Shaping a nanobody against an IS200-like transposase

The target is a bacterial protein containing a transposase IS200-like domain. The site is a set of strands, together with neighbouring loops and part of a helix, and the binder is a nanobody (VHH) of 113 residues.

Target sequence: MLACLILGVKCLKSHYHCVYKLTYHLVLVTKYRRECFTDDMLNRLEEIVRKSCEDWEIELLEFNGEADHVHLLLDMHPNIMPSKFINNLKTVTSRLLRKEYADHLQKFYWKPVLWTRAYCLLTTGGATIETIRQYIQNQDRPS

Starting binder: EVQLVESGGGVVQPGGSLRLSCVASRIIYILAMVAWYRQTPGNQRDWLATIALDGAKEYADSVKGRFTVSRDNAKNTVYLQMNSLRPEDTALYYCRDFVLNYWGQGTLVTVSS

Co-folded model of the target and the binder:
Amino acid sequence: MLACLILGVKCLKSHYHCVYKLTYHLVLVTKYRRECFTDDMLNRLEEIVRKSCEDWEIELLEFNGEADHVHLLLDMHPNIMPSKFINNLKTVTSRLLRKEYADHLQKFYWKPVLWTRAYCLLTTGGATIETIRQYIQNQDRPS
Amino acid sequence: EVQLVESGGGVVQPGGSLRLSCVASRIIYILAMVAWYRQTPGNQRDWLATIALDGAKEYADSVKGRFTVSRDNAKNTVYLQMNSLRPEDTALYYCRDFVLNYWGQGTLVTVSS
């Protein structure tokens, strides 16, 4: 309810056909800041993240990363609890990467971990809202 | 463009304390997830501590028990309290923001008699 003002997205209510999404910038960071991701691992991680987003009906707008962290730009409906999605995402990505890259990851971790507990989740309200507004304003007007 | 600004570095005797601060150059830029690093000449930057917006913290083993990361959300400032300083803590100290991957210019800490 009041979270809509903080998220920078105008909340639109409708009984039948008003759909809105909230845009988030998510940062996930490796446990102990280990620089463990290779380019191949990041490509595979993007595949896993994209599949997870599809399963949750979340739109993955961007994915990028470095050796010790990743950035996601996500559109999700306000009915989705971001913490539930993120916890699931961390579990699935950790399990699959540790399985598929076990020989590599054992150099960095002696326990079954990948991500630090903390994550950063921010709304992209102002810039995202203005981008949408500019798109609407810039449509071909009759002269 | 946002720049991070560290402050609080200086010269201190062994066993002493310093508190470093990290702020963003633009007041509207929220420091949501910040890490502290240090670097000596000829070496890679060493990660020291990380703090998230909700106060969750993580430390490198080398500084656990001596260094404390904290934040004051009202001031949008992240701190590194360094206690029981040793000559080997002499380094250039940086803060790094993970939201847009900004770094500061660093603040020098010298621990010597």

Numbering runs sequentially along each chain and follows no antibody scheme. All structures and effects described here are computed predictions, and none has been checked by experiment.

At the start, the binder's CDR1 loop lies against target strand residues including Val29, Cys120 and Leu122. CDR2 and the framework meet the target loop from Lys31 to Arg33, while CDR3 reaches target Arg33, Asp68 and Leu122. Each candidate is made from, and compared with, the best design so far, called the reference.

Suppose T50D and A52L are introduced together into CDR2. What happens to binding?

Prediction: It likely improves. Binder Thr50 only grazes target Arg33, whereas the negatively charged Asp50 forms a salt bridge with it. Binder Ala52 brushes target Ala118 and Tyr119, and the larger Leu52 packs against Ala118, although binder Met33 loses its contact there. Charge pairing, added packing or both could explain the gain. Both substitutions enter the reference.

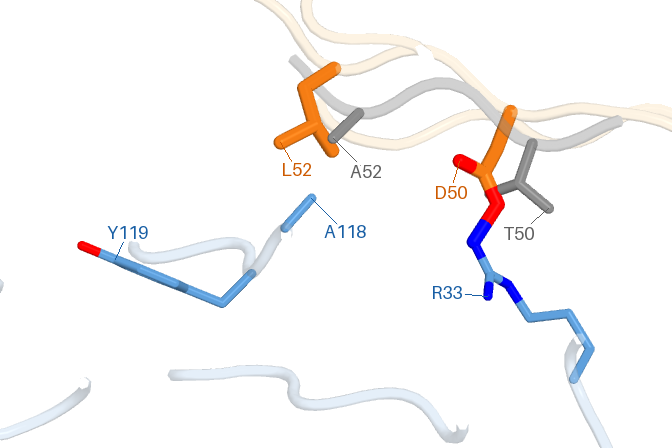
T50D and A52L beside target Arg33, Ala118 and Tyr119, with old side chains in gray, new ones in orange and target residues in blue. Only one of the repeated predictions is pictured each time, with dashes for its possible hydrogen bonds; the text counts only contacts that most of the models share.

What is the expected binding outcome of A32H in CDR1?

Prediction: Probably unchanged binding. Binder Ala32 rests against target Leu122, and histidine does the same. The ring finds no new partner, and the reference keeps alanine.

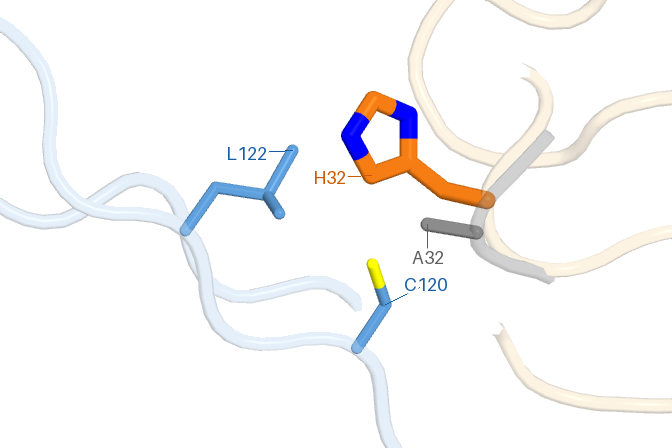
A32H beside target Cys120 and Leu122.

Is F98W, in CDR3, favourable or unfavourable for binding?

Prediction: Favourable. In the reference, binder Phe98 lies against target Val29, Arg33 and His69. Trp98 keeps those contacts and also reaches target Asp68. Its larger ring system probably covers this mixed polar and nonpolar patch more fully. Trp98 is carried forward.

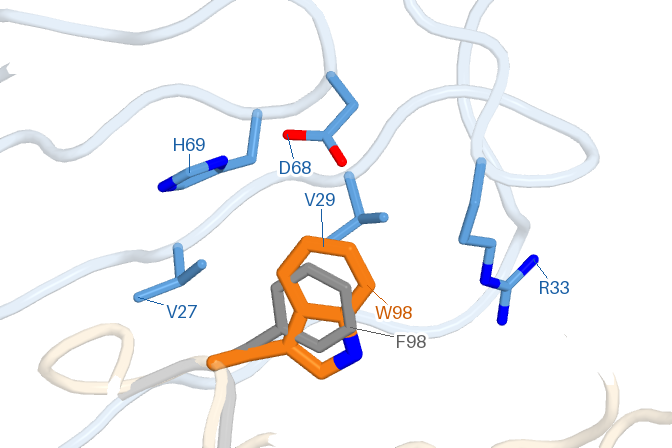
F98W among target Val27, Val29, Arg33, Asp68 and His69.

Suppose W98K and L100V are both made in CDR3. How does binding respond?

Prediction: It probably weakens greatly. In the reference, binder Trp98 covers the patch around target Val29 and His69, while binder Leu100 packs against target Tyr135 and hydrogen-bonds to it through the backbone. The candidate cannot be placed reliably on the target, so its contacts are unknown. Trading a broad ring for a flexible charged chain and shortening the leucine could each cost packing. Neither substitution is kept.

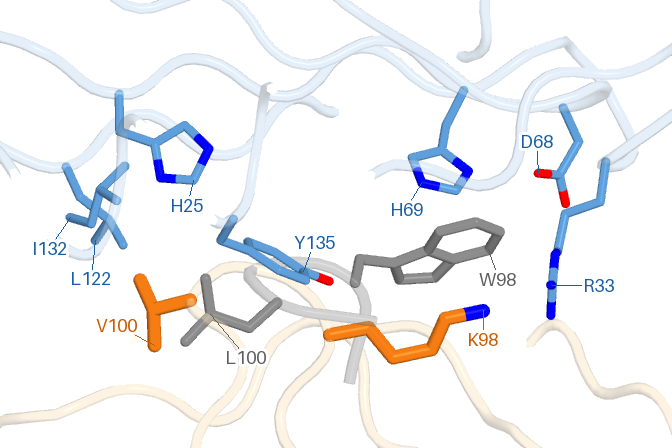
W98K and L100V with target residues including Arg33, Asp68, His69 and Tyr135.

What outcome is expected from R96E in CDR3?

Prediction: Probably much diminished binding. Binder Arg96 forms a salt bridge with target Asp68, and with glutamate no dependable bound arrangement emerges. The charge reversal presumably removes the attraction and may set two acids against each other. Arg96 stays.

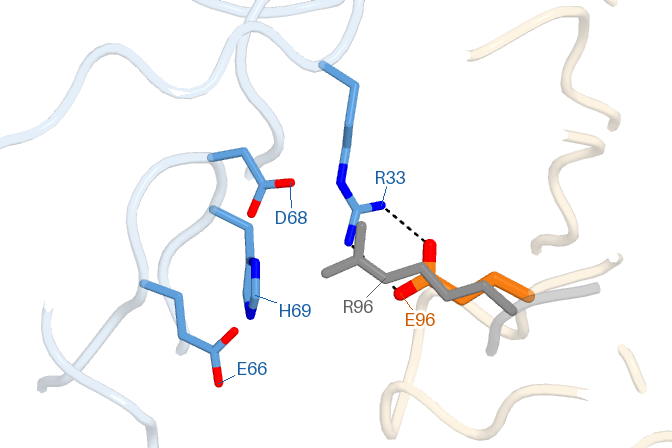
R96E near target Arg33, Glu66, Asp68 and His69.

Is A32Y, in CDR1, favourable or unfavourable?

Prediction: Neither; it looks neutral. In the current reference, binder Ala32 makes only glancing contact with target Cys120 and Leu122. Tyrosine packs against Leu122, but binder Met33 loses its contact with Cys120. As with histidine, extra bulk brings no net benefit, and the reference is unchanged.

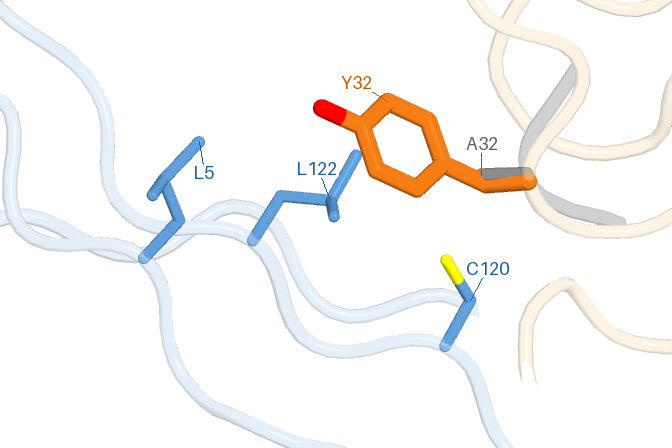
A32Y with target Leu5, Cys120 and Leu122.

Suppose the binder receives D50Y in CDR2 and N101Y in CDR3. What happens to its binding?

Prediction: It probably becomes far weaker. Binder Asp50 pairs with target Arg33, and binder Asn101 hydrogen-bonds to target Glu66. The candidate has no trustworthy placement. Tyrosine cannot supply the aspartate's charge, and its bulk may fit poorly at either position, but the two effects cannot be separated here. The reference stands.

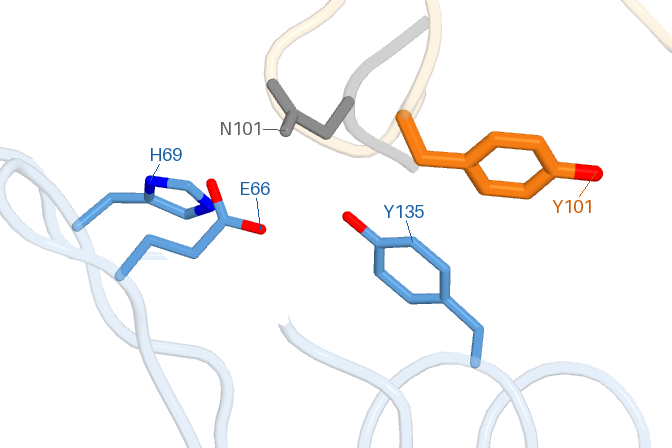
N101Y, laid onto the reference's pose, near target Glu66, His69 and Tyr135.

What is the expected outcome of combining I28G in CDR1 with W98F in CDR3?

Prediction: Probably diminished binding. Binder position 28 has no lasting contact with the target as either isoleucine or glycine. Binder Phe98 still meets target Val29, Arg33 and His69 but gives up the tryptophan's contact with Asp68. This agrees with the earlier gain from F98W, although glycine may also have an effect. Both substitutions are dropped.

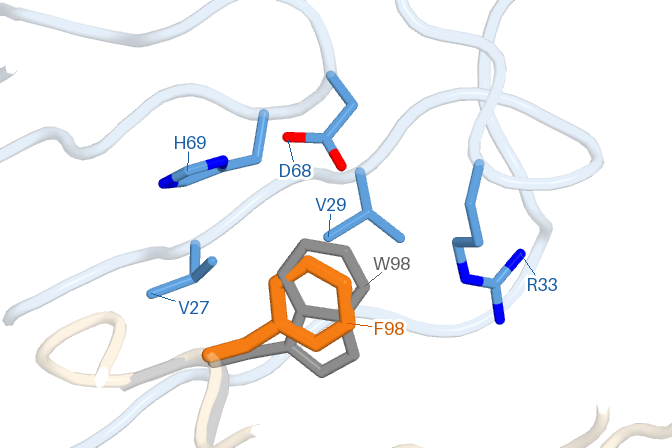
W98F among target Val27, Val29, Arg33, Asp68 and His69.

Are E58S in CDR2 and L100Q in CDR3, taken together, favourable or unfavourable?

Prediction: Strongly unfavourable. Binder Glu58 forms salt bridges with target Lys31 and Arg33 and a hydrogen bond with target Thr116, while binder Leu100 lies against target Tyr135. How the candidate would sit is uncertain. Serine is short and uncharged, and glutamine is more polar than leucine, so lost charge pairing, poorer packing or both may be responsible. Neither is adopted.

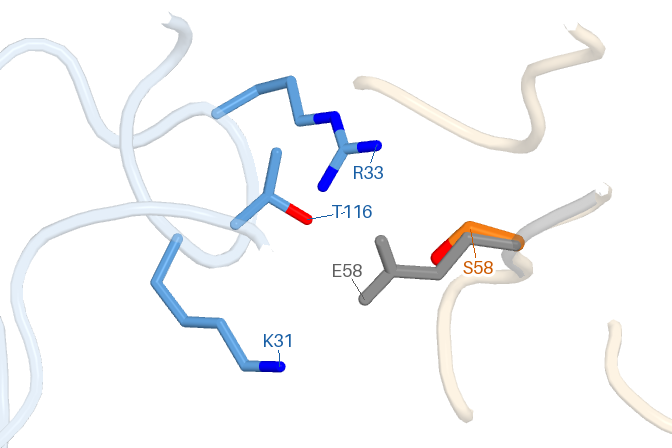
E58S, laid onto the reference's pose, near target Lys31, Arg33 and Thr116.

Suppose K57T is introduced into CDR2. What happens to binding?

Prediction: Probably little change at all. Neither lysine nor threonine at binder position 57 touches the target consistently, which may be why removing the charge matters so little. The reference keeps Lys57.

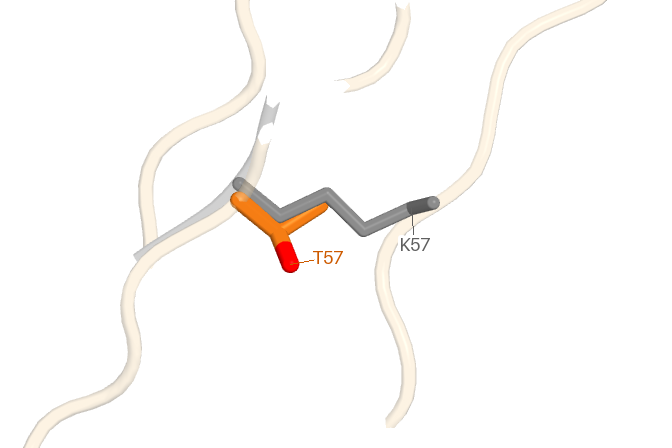
K57T, with no target residue close enough to be drawn.

What is the expected binding outcome of R96N in CDR3?

Prediction: Probably greatly diminished binding. Asparagine cannot reproduce the salt bridge from binder Arg96 to target Asp68, and the candidate finds no convincing position on the target. Since a neutral replacement fares badly just as the acidic one does, losing the arginine's charge and reach seems enough to do the damage. Arg96 is retained.

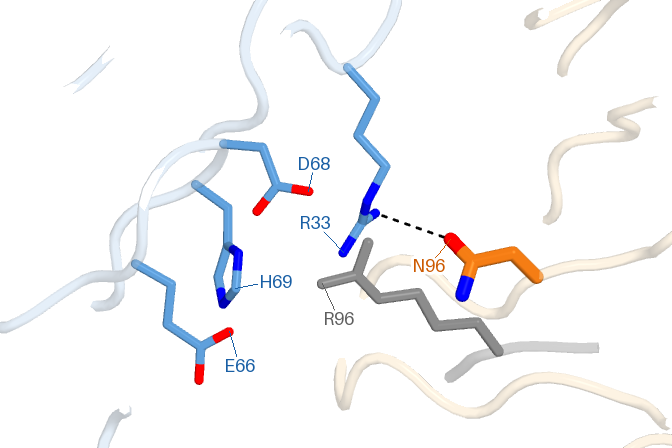
R96N near target Arg33, Glu66, Asp68 and His69.

Is N101M, in CDR3, favourable or unfavourable for binding?

Prediction: Unfavourable. The hydrogen bond from binder Asn101 to target Glu66 gives way to methionine packing against target His69 and His71. Elsewhere, binder Met33 loses contact with target Cys120. The new packing apparently does not repay these losses, so Asn101 stays.

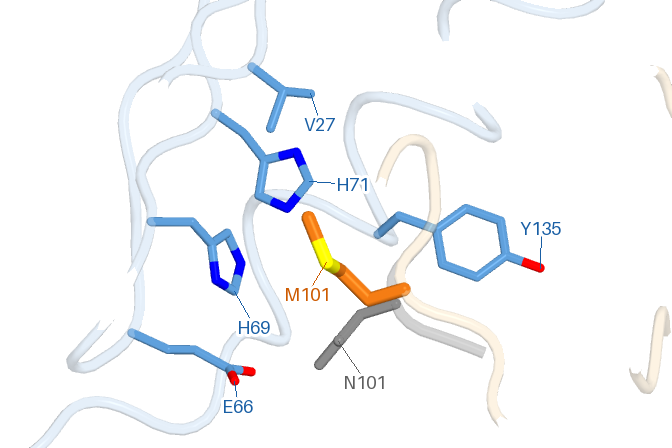
N101M with target Val27, Glu66, His69, His71 and Tyr135.

Suppose I28N is made in CDR1. How does binding respond?

Prediction: It likely improves. Neither Ile28 nor Asn28 of the binder makes a persistent contact with the target, so the contacts do not explain the gain. Asn28 joins the reference.

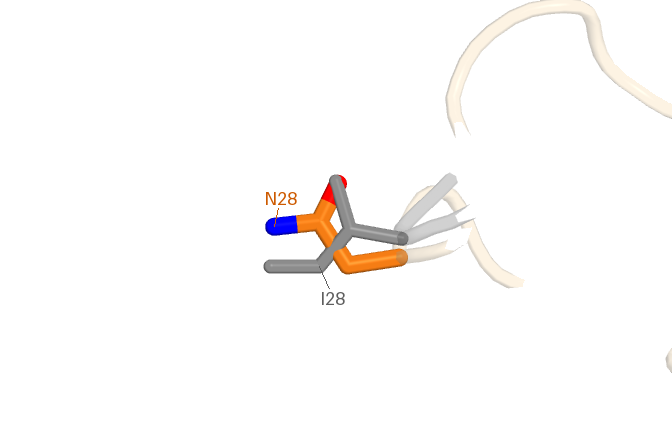
I28N, with no target residue near enough to appear.

What outcome is expected from D50G in CDR2?

Prediction: Probably much diminished binding. Glycine removes the binder side chain that pairs with target Arg33, and the complex can no longer be modelled with confidence. This substitution comes alone, so it points directly to the importance of Asp50, most plausibly through its salt bridge. The reference keeps it.

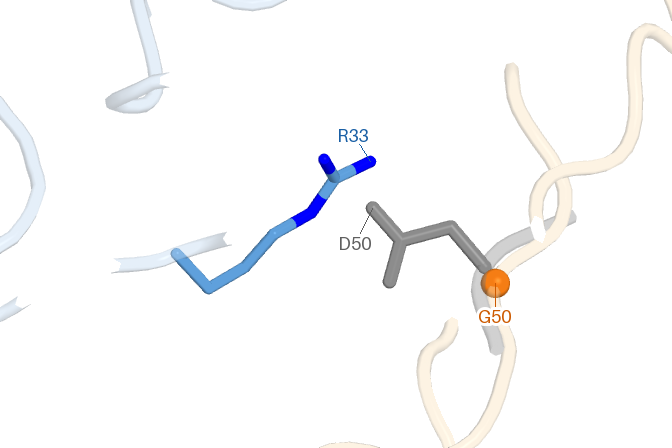
D50G, laid onto the reference's pose, beside target Arg33.

Is D54E, in CDR2, favourable or unfavourable?

Prediction: Neither; it looks neutral. The substitution lengthens the binder side chain and preserves its charge, and neither acid engages the target steadily. Asp54 remains.

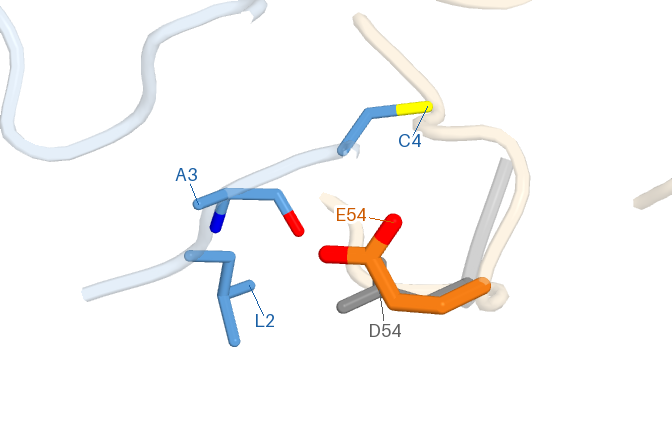
D54E with target Leu2, Ala3 and Cys4.

Suppose L100R and N101D are introduced together into CDR3. What happens to binding?

Prediction: It probably weakens. Binder Arg100 packs against target Tyr135 as leucine does, and both positions keep their backbone hydrogen bonds to that tyrosine. However, where binder Asn101 hydrogen-bonds to target Glu66, Asp101 puts a negative charge beside another. Repulsion is a plausible cause, though a cost from the arginine cannot be excluded. Neither substitution is carried forward.

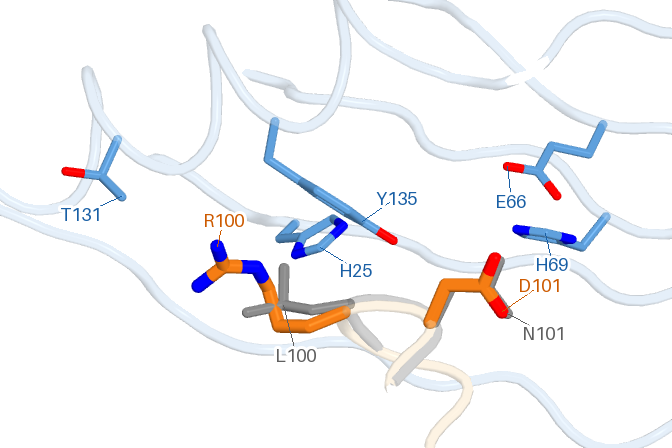
L100R and N101D with target His25, Glu66, His69, Thr131 and Tyr135.

What is the expected binding outcome of L100F in CDR3?

Prediction: Probably improved binding. Binder Phe100 preserves the leucine's packing and backbone hydrogen bond with target Tyr135 and also reaches target Ile132. Binder Ala32 gains packing against target Leu122 as well. The aromatic ring seems to cover the hydrophobic face of the target helix better, and Phe100 enters the reference.

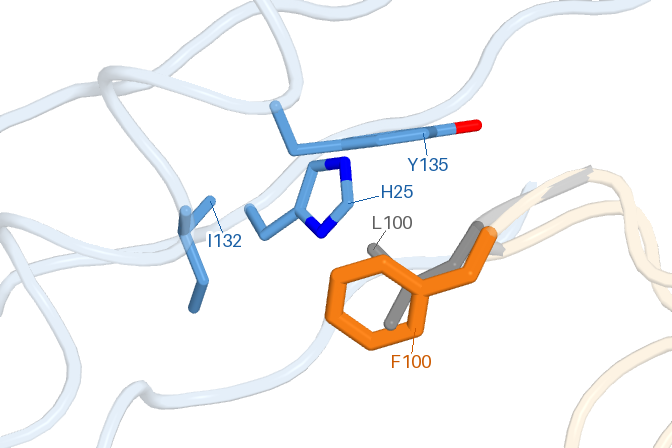
L100F beside target His25, Ile132 and Tyr135.

Is D54N, in CDR2, favourable or unfavourable for binding?

Prediction: Neither; it appears neutral. Binder position 54 has no regular partner on the target, with or without its charge. Binder Ala32 loses its packing against target Leu122 at no evident cost. The reference is unchanged.

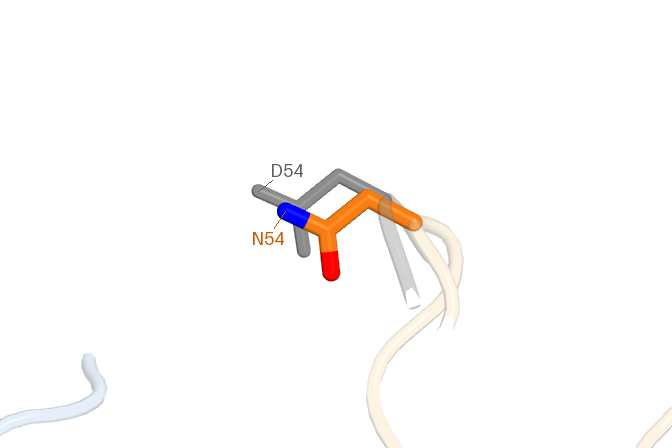
D54N, with no target residue close enough to be shown.

The best design overall carries I28N, T50D, A52L, F98W and L100F. It is predicted to bind far better than the starting nanobody, and its interface is modelled with confidence.

Final binder: EVQLVESGGGVVQPGGSLRLSCVASRINYILAMVAWYRQTPGNQRDWLADILLDGAKEYADSVKGRFTVSRDNAKNTVYLQMNSLRPEDTALYYCRDWVFNYWGQGTLVTVSS

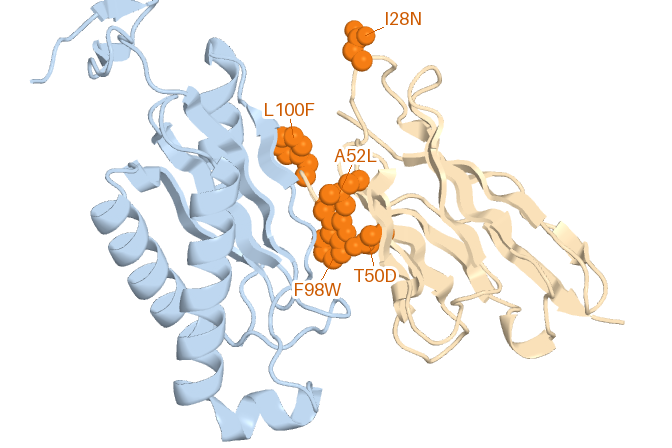
The whole final complex, with the target in pale blue, the binder in pale orange and the side chains that differ from the start as orange spheres.

Against this target, the predictions favour a binder that matches the charges of the loops. Binder Asp50 pairs with target Arg33, binder Glu58 with target Lys31 and Arg33, and binder Arg96 with target Asp68. Single substitutions support an acid at position 50 and arginine at 96. The case for Glu58 is less direct, because it is replaced only alongside another residue.

The predictions also favour large aromatic side chains in CDR3: Trp98 over target Val29, Arg33, Asp68 and His69, and Phe100 against target Ile132 and Tyr135. Further packing comes from binder Met33 and Val99 on the target's strands, and from binder Trp47 and Leu52 on its loops. At binder position 101, small, neutral asparagine fares best of the residues tried, although the final model shows only its backbone hydrogen bond to target Tyr135 and not the earlier bond to Glu66. Binder Asn28 is favoured for reasons the contacts do not reveal, while positions 32, 54 and 57 tolerate the substitutions tried without benefit.

The changes to avoid, on these predictions, are breaking the salt bridges, shrinking the aromatic side chains at binder positions 98 and 100, and putting a bulky or acidic residue at binder position 101, next to target Glu66.